User: How does the starting design sit on its target? The target is a DUF1667 domain-containing protein from Thomasclavelia ramosa, possibly just one domain of it, and the binder is a 113-residue nanobody.

Target: MNDMEVIKLTCINCPLGCALEVRYIDEEYVVTGNRCIRGKKYALAEISNPTRILTTTIRVKNSPYMLSVKSNGGIAKDKIFECIQILKEIEVQAPISMNEIIVANILDSGIDIVATKSIGGDELYG

Starting nanobody: DVQLVESGGGLVQPGGSLRLSCAASESISNIIQVAWYRQGPGEQRELVAVIYSSGVIYYADSVKGRFTISRDNAKNMVYLLMSNLRPEDTAVYYCNRGSKSPWGQGTQVTVSS

In silico complex, binder last:
């Protein structure tokens, strides 16, 4: 009786953009409309805990270079924009090592923002 | 090694105010974030407020409009001004650079009539 709810998604894993439907039947989620296994995996992850890896750049004090960063895990999809707004306002100081934690536990997510490259102290203006 | 030391806790009546202090062992102008967390009896530690080096501030929904976080770079201090306190604000309060840094001893805030 409760299997009438249908969640509709568009698969983002390939150019086909399959129209996916997710139903709750017999105590499990059933995905239809996928043309490959990646569409099924995408749909199941999306309905249970939609997360994304965040990647962006951060300003470096007294430097012409930006620091590339990423999240070290999935951040809730509805928090991504807020995380980016925080990161756009931050300025870091060299030297910075690859994999260094730049922002710990962003928005109490349990997820850190880490450097994806190094910037030495000799890469500054002047 | 930056060390953060909490102080300013105490016993306060509901509706009262209290200002917590977080003293840093070195310049906070080089610290990306300083956050206040709290842990109530039998509860997990939760984020209360964060101030970033840019001056951007985040508050947990449970304290918005009642708590104010601020920093004084000249004194190497971060403050949490708590107003209109409620019994549910009773907790040990910690300041930290994020949950991955060592925790201090914290400062107890008790809101009780």

Model: Numbering runs sequentially along each chain, without an antibody scheme. In the nanobody's CDR2, Tyr52 and Ser54 rest against Ile86 and Glu89 on a target helix, while Tyr58 meets Leu107 in a target loop. In CDR1, Ile32 lies against the target's Ile90, and Gln33 contacts Val103 and hydrogen-bonds to the backbone of Ala104. Framework residue Leu47 leans on the target's Asp108. All structures and binding effects here are computed, and only experiments could confirm them.

User: Would Gly98Val, in the nanobody's CDR3, tighten or loosen the grip on the target?

Model: Loosen it, by prediction. Gly98 only grazes the target's Ala104, and with valine no reliable bound arrangement emerges. A branched side chain may crowd this spot or restrict the loop's shape. The starting design remains the current lead.

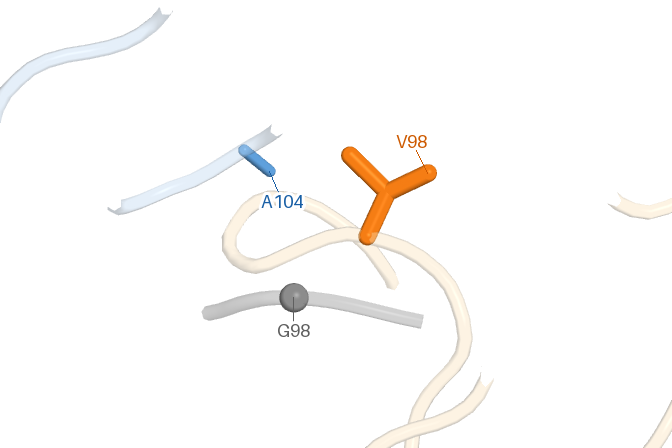
Gly98Val beside Ala104, with the old residue in gray, the new one in orange and the target in blue. Only one of the repeated predictions is pictured each time, with dashes for its possible hydrogen bonds; the text goes by what most predictions agree on, which may be fewer bonds.

User: Is it correct to say that Ser99Gln, also in CDR3, outperforms the current lead?

Model: Correct; it is predicted to bind better. Ser99 has no consistent contact, whereas the longer glutamine just reaches the target's Ala104. The extra reach may help, though so light a touch explains little. The edit is carried forward.

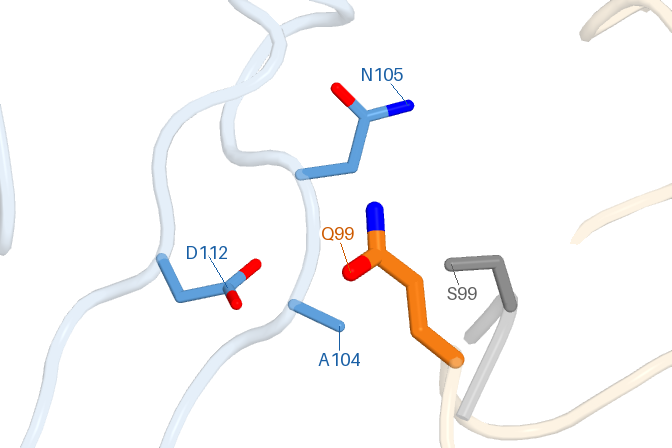
Ser99Gln with the target's Ala104, Asn105 and Asp112, the old binder overlaid on the new pose.

User: Say what Ser54Gly, in CDR2, does to the interaction.

Model: It tightens the modelled interaction. Ser54 presses against the target's Glu89, while glycine only brushes Glu89 and Ile90. Removing the side chain may relieve crowding or let the loop turn more easily. Gly54 joins the current lead.

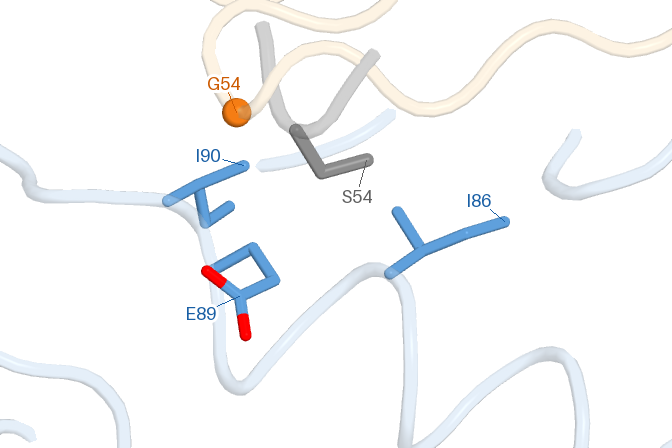
Ser54Gly with the target's Ile86, Glu89 and Ile90.

User: Would Gln33Phe, in CDR1, strengthen or weaken the grip?

Model: Weaken it greatly, the prediction says. Gln33 lies against the target's Val103 and Ala104 and hydrogen-bonds to the Ala104 backbone. Phenylalanine's ring cannot make that bond, which may be why the variant finds no dependable pose. Gln33 stays.

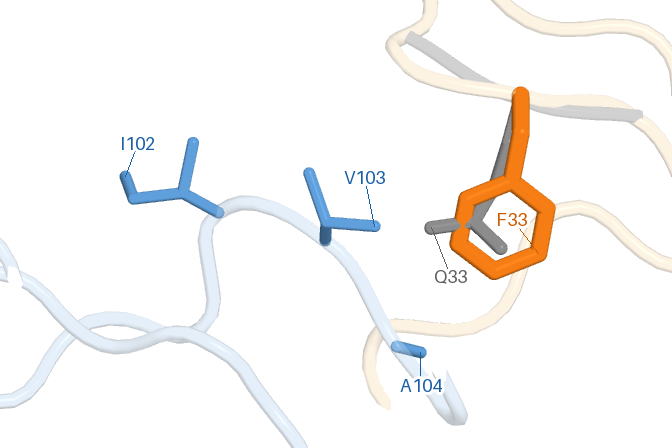
Gln33Phe overlaid on the earlier pose, with the target's Ile102, Val103 and Ala104.

User: Does Gly54His outperform the current lead?

Model: No; its predicted binding is far worse. Histidine trades glycine's light contacts for packing against the target's Glu91. Elsewhere, the binder's Ile32 gains contact with Ile102, Tyr52 meets Ile90, and Ser53 bonds to the Glu91 backbone, but Tyr52 loses a hydrogen bond to the Leu107 backbone. The larger residue seems to shift the fit at a cost the new contacts cannot repay. Gly54 is kept.

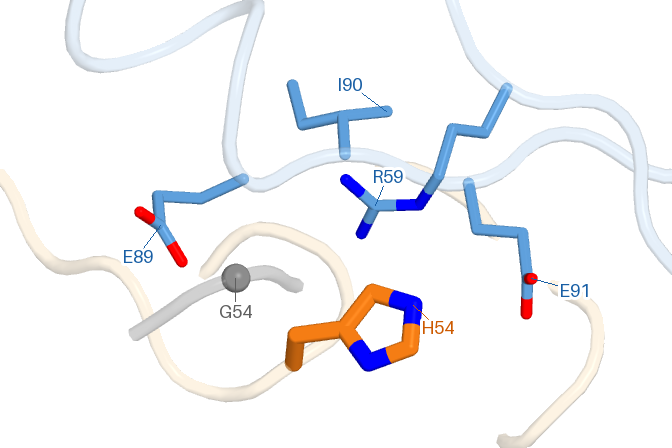
Gly54His with the target's Arg59, Glu89, Ile90 and Glu91.

User: What does Asn30Ser, in CDR1, do to the interaction?

Model: Nothing notable; the computed interaction holds. Asn30 skims the target's Lys61 and Gln93, and serine skims only Gln93, so there is apparently little to lose. The current lead is unchanged.

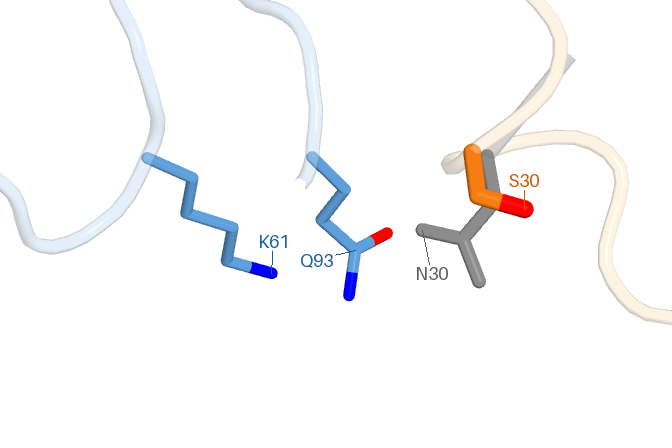
Asn30Ser with the target's Lys61 and Gln93.

User: Would Val56Arg, in CDR2, tighten or loosen the grip?

Model: Tighten it, and by a large predicted margin. Valine contacts only the target's Ile86. Arginine lies along Gln85, Ile86 and Glu89 and forms a salt bridge with Glu89, while the binder's Gln99 gains a hydrogen bond to the Ile102 backbone. Arginine's long stem and positive tip seem well matched to a helix offering both a hydrophobic side chain and an acid. The current lead now carries Gln99, Gly54 and Arg56.

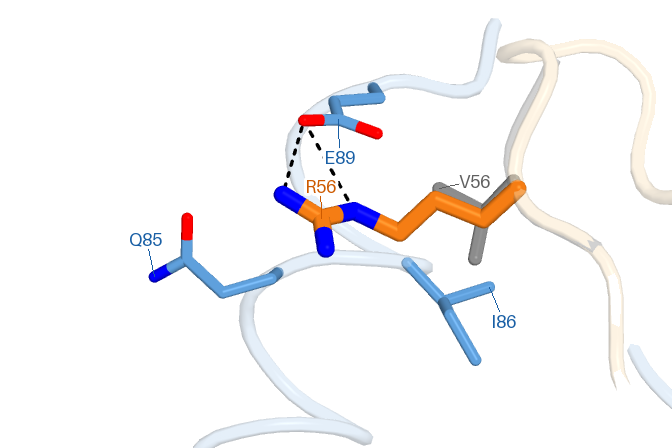
Val56Arg with the target's Gln85, Ile86 and Glu89.

User: Is it correct that Tyr52Gly, in CDR2, improves on the current lead?

Model: Incorrect; it is expected to underperform badly. Tyr52 nestles against the target's Ile86 and Val103 and hydrogen-bonds to the Leu107 backbone, linking helix and loop. Glycine has no side chain for either job, and no convincing complex forms. Tyr52 stays.

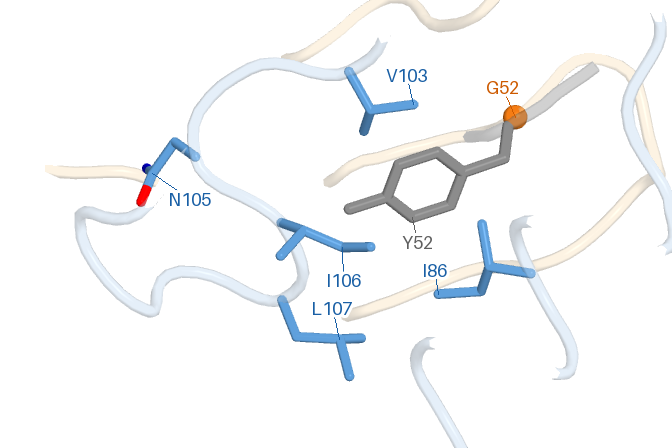
Tyr52Gly overlaid on the earlier pose, with the target's Ile86, Val103 and Asn105 to Leu107.

User: Say what Tyr58Phe, in CDR2, does to binding.

Model: Predicted binding is about the same. Both rings rest on the target's Leu107 and Asp108, suggesting that the hydroxyl adds little here. The current lead keeps Tyr58.

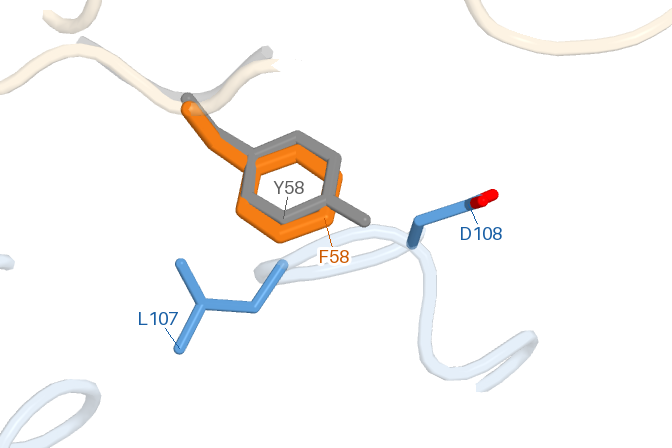
Tyr58Phe with the target's Leu107 and Asp108.

User: Would Ile32Val, in CDR1, firm up or loosen the grip?

Model: Neither, likely, going by the prediction. Ile32 contacts the target's Ile90 and Val92, and the shorter valine keeps only Ile90. That remaining hydrophobic contact seems sufficient, but the edit is not adopted.

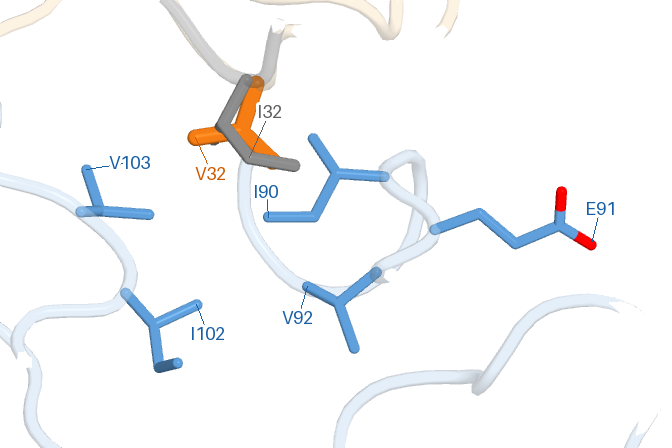
Ile32Val with the target's Ile90 to Val92, Ile102 and Val103.

User: With Arg56 now in place, does Asn30Ser outperform the current lead?

Model: No; predicted performance is on par. In this background Asn30 hydrogen-bonds to the target's Lys61, while serine merely grazes Gln93. The bond appears dispensable, perhaps because water can satisfy the lysine just as well. Asn30 remains.

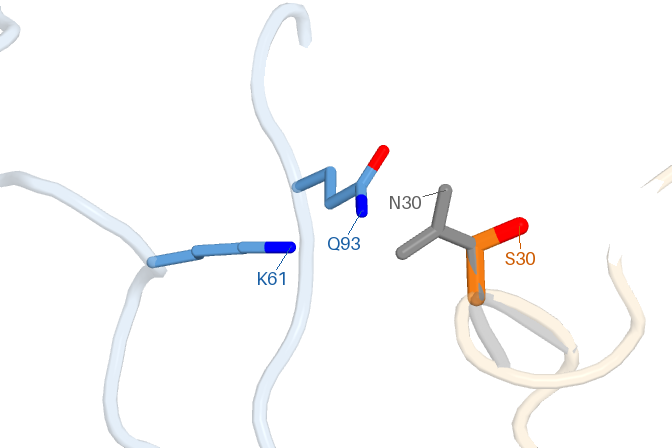
Asn30Ser in the Arg56 background, with the target's Lys61 and Gln93.

User: What does Tyr52Ser do to the interaction?

Model: It loosens the modelled interaction sharply, leaving no trustworthy pose. Serine retains a hydroxyl but is probably too short to cover the target's Ile86 and Val103 or reach the Leu107 backbone. The edit is dropped.

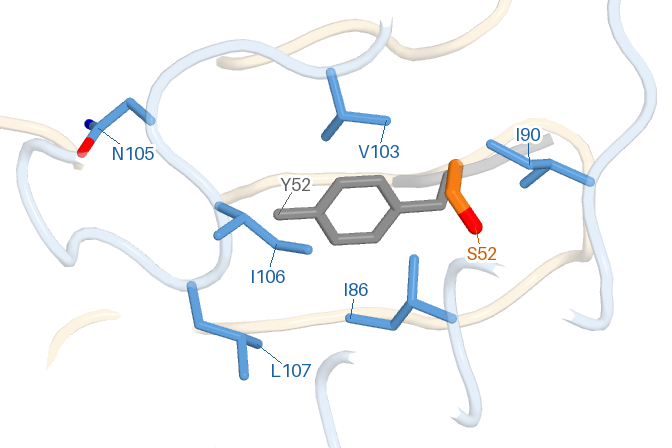
Tyr52Ser overlaid on the earlier pose, with target residues including Ile86, Ile90, Val103 and Leu107.

User: Would Gln33Trp tighten or loosen the grip?

Model: Loosen it severely, by prediction. Gln33's contacts with the target's Val103 and Ala104 give way to an uncertain placement, as with phenylalanine. Tryptophan can donate a hydrogen bond, but its bulky, rigid rings probably cannot present it to the Ala104 backbone. Gln33 is retained.

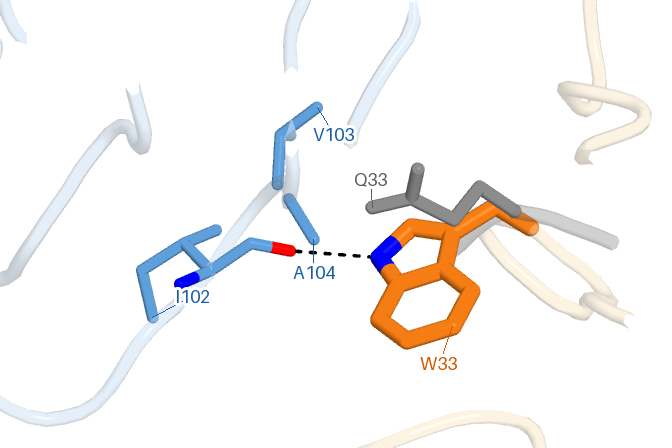
Gln33Trp with the target's Ile102, Val103 and Ala104.

User: Is it correct that Ser53Glu, in CDR2, beats the current lead?

Model: Incorrect; the two are predicted to be level. Serine hardly reaches the target's Ile90, whereas glutamate packs against it and hydrogen-bonds to the Glu91 backbone. The cost of stripping water from a charged group may cancel those gains. Ser53 stays.

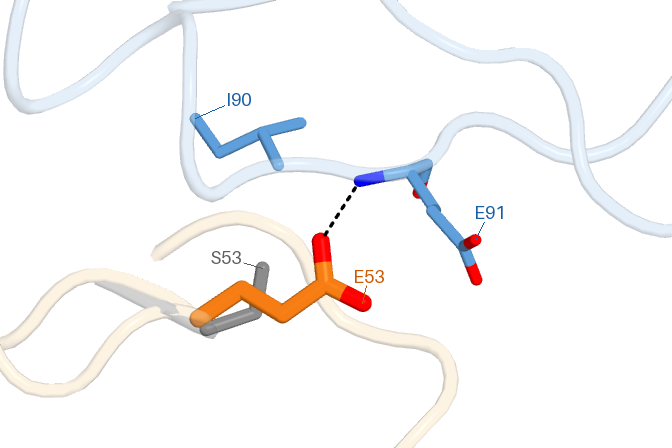
Ser53Glu with the target's Ile90 and Glu91.

User: Say what Ser53Arg does to the interaction.

Model: It weakens predicted binding greatly. Serine's faint contact with the target's Ile90 gives way to no settled pose. Since glutamate is tolerated, arginine's greater length or positive charge may be responsible, though the contacts cannot say which. The current lead stands.

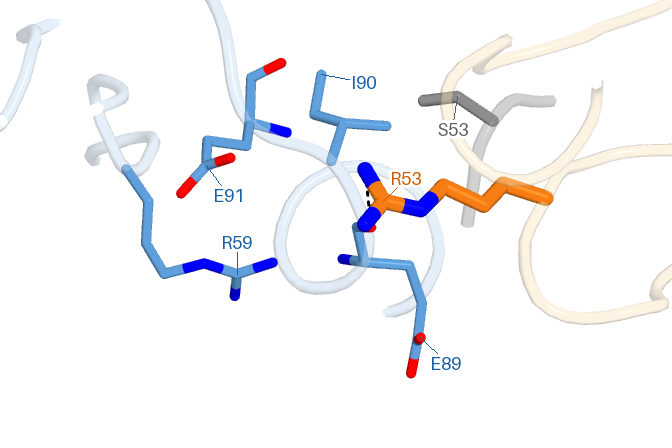
Ser53Arg with the target's Arg59, Glu89, Ile90 and Glu91.

User: Would Tyr52Gln strengthen or weaken the grip?

Model: Weaken it heavily in the prediction, with no reliable complex. Glutamine could in principle bond to the target's Leu107 backbone, but it lacks the flat ring that tyrosine sets against Ile86 and Val103. Polarity alone seems insufficient, and Tyr52 remains.

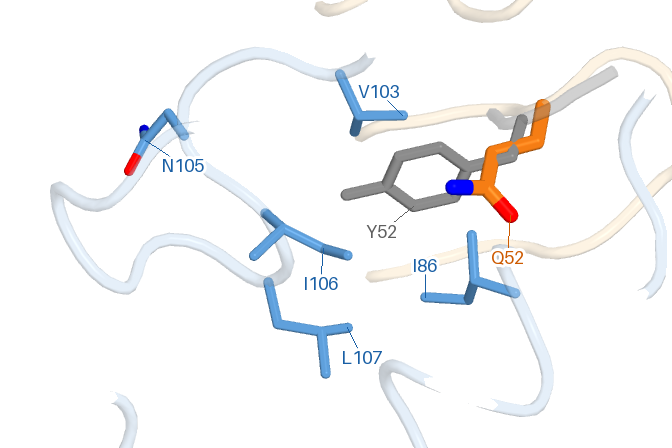
Tyr52Gln overlaid on the earlier pose, with the target's Ile86, Val103 and Asn105 to Leu107.

User: Does Arg56Phe outperform the current lead?

Model: No; it is predicted to underperform. Phenylalanine keeps the target's Ile86 and picks up Glu82 and Leu107, but gives up Gln85, Glu89 and the salt bridge. Arginine's advantage over both valine and phenylalanine suggests that the charge pairing matters beyond hydrophobic contact. Arg56 is kept.

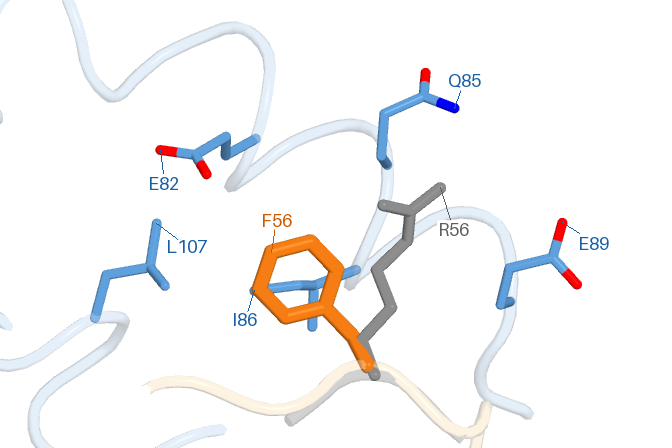
Arg56Phe with the target's Glu82, Gln85, Ile86, Glu89 and Leu107.

User: What does Tyr52Trp do to the interaction?

Model: It loosens the computed interaction drastically, and the pose becomes uncertain. Tryptophan is aromatic, but wider, with its hydrogen-bond donor placed differently. Tyrosine's particular shape seems necessary to meet the target's Ile86, Val103 and Leu107 backbone together. The edit is not kept.

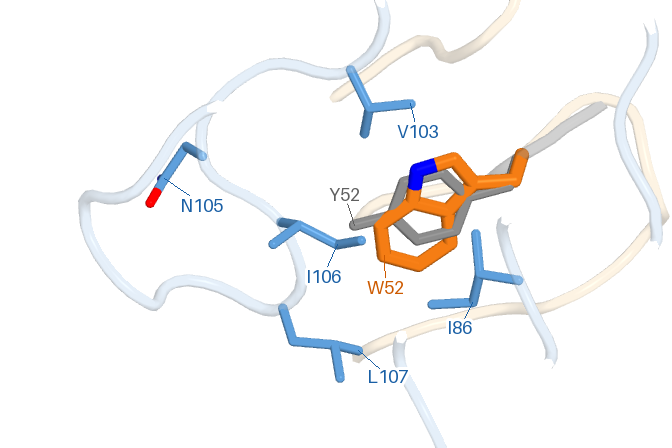
Tyr52Trp overlaid on the earlier pose, with the target's Ile86, Val103 and Asn105 to Leu107.

User: Would Lys100Trp, in CDR3, tighten or loosen the grip?

Model: Loosen it markedly, according to the prediction. Both residues lie against the target's Ile101, but the binder's framework Tyr37 loses its hydrogen bond to the target's Asn105. The added bulk may shift the binder, or the lost charge may matter; the contacts only partly explain so large a drop. Lys100 stays.

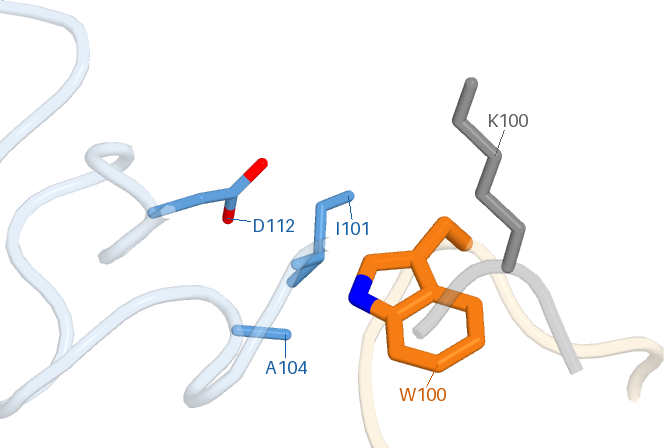
Lys100Trp with the target's Ile101, Ala104 and Asp112.

User: Which design comes out best overall?

Model: The one combining Ser99Gln, Ser54Gly and Val56Arg. It is predicted to bind far better than the start, and its interface is modelled with confidence.

Its sequence: DVQLVESGGGLVQPGGSLRLSCAASESISNIIQVAWYRQGPGEQRELVAVIYSGGRIYYADSVKGRFTISRDNAKNMVYLLMSNLRPEDTAVYYCNRGQKSPWGQGTQVTVSS

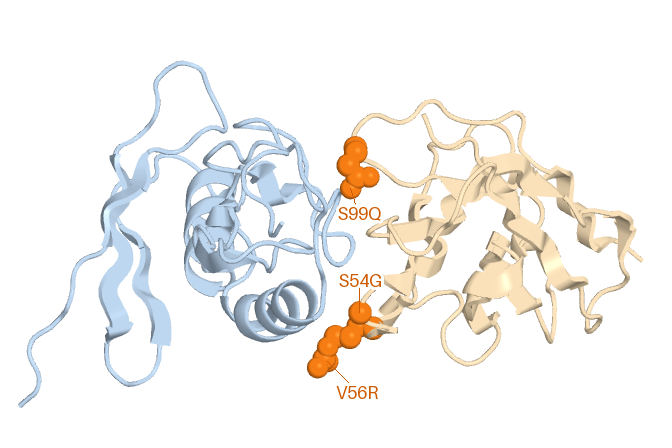
The whole final complex, with the target in pale blue, the binder in pale orange and side chains that differ from the start as orange spheres.

User: What does this target want from a binder?

Model: The predictions favor a binder that spans the target's helix at Gln85 to Glu89 and its loop at Ile101 to Asp108, combining hydrophobic packing with hydrogen bonds to the backbone. The binder's Tyr52 links the two, and Gln33 holds the target's Ala104 backbone; neither tolerates any replacement tried. Position 56 does best with arginine, long enough to cover the target's Ile86 and pair with Glu89. Glutamine at 99 adds reach toward Ile101 and Ile102, with Lys100 beside it, and glycine is preferred at 54 and 98.

There is more freedom at the binder's other tested positions: asparagine or serine at 30, isoleucine or valine at 32, serine or glutamate at 53, and tyrosine or phenylalanine at 58. The predictions argue against replacing Tyr52, and against large aromatics at 33 or 100, arginine at 53, histidine at 54, phenylalanine at 56 and valine at 98. They also discourage adding contacts for their own sake, especially where that disturbs the hydrogen bonds to the target's loop.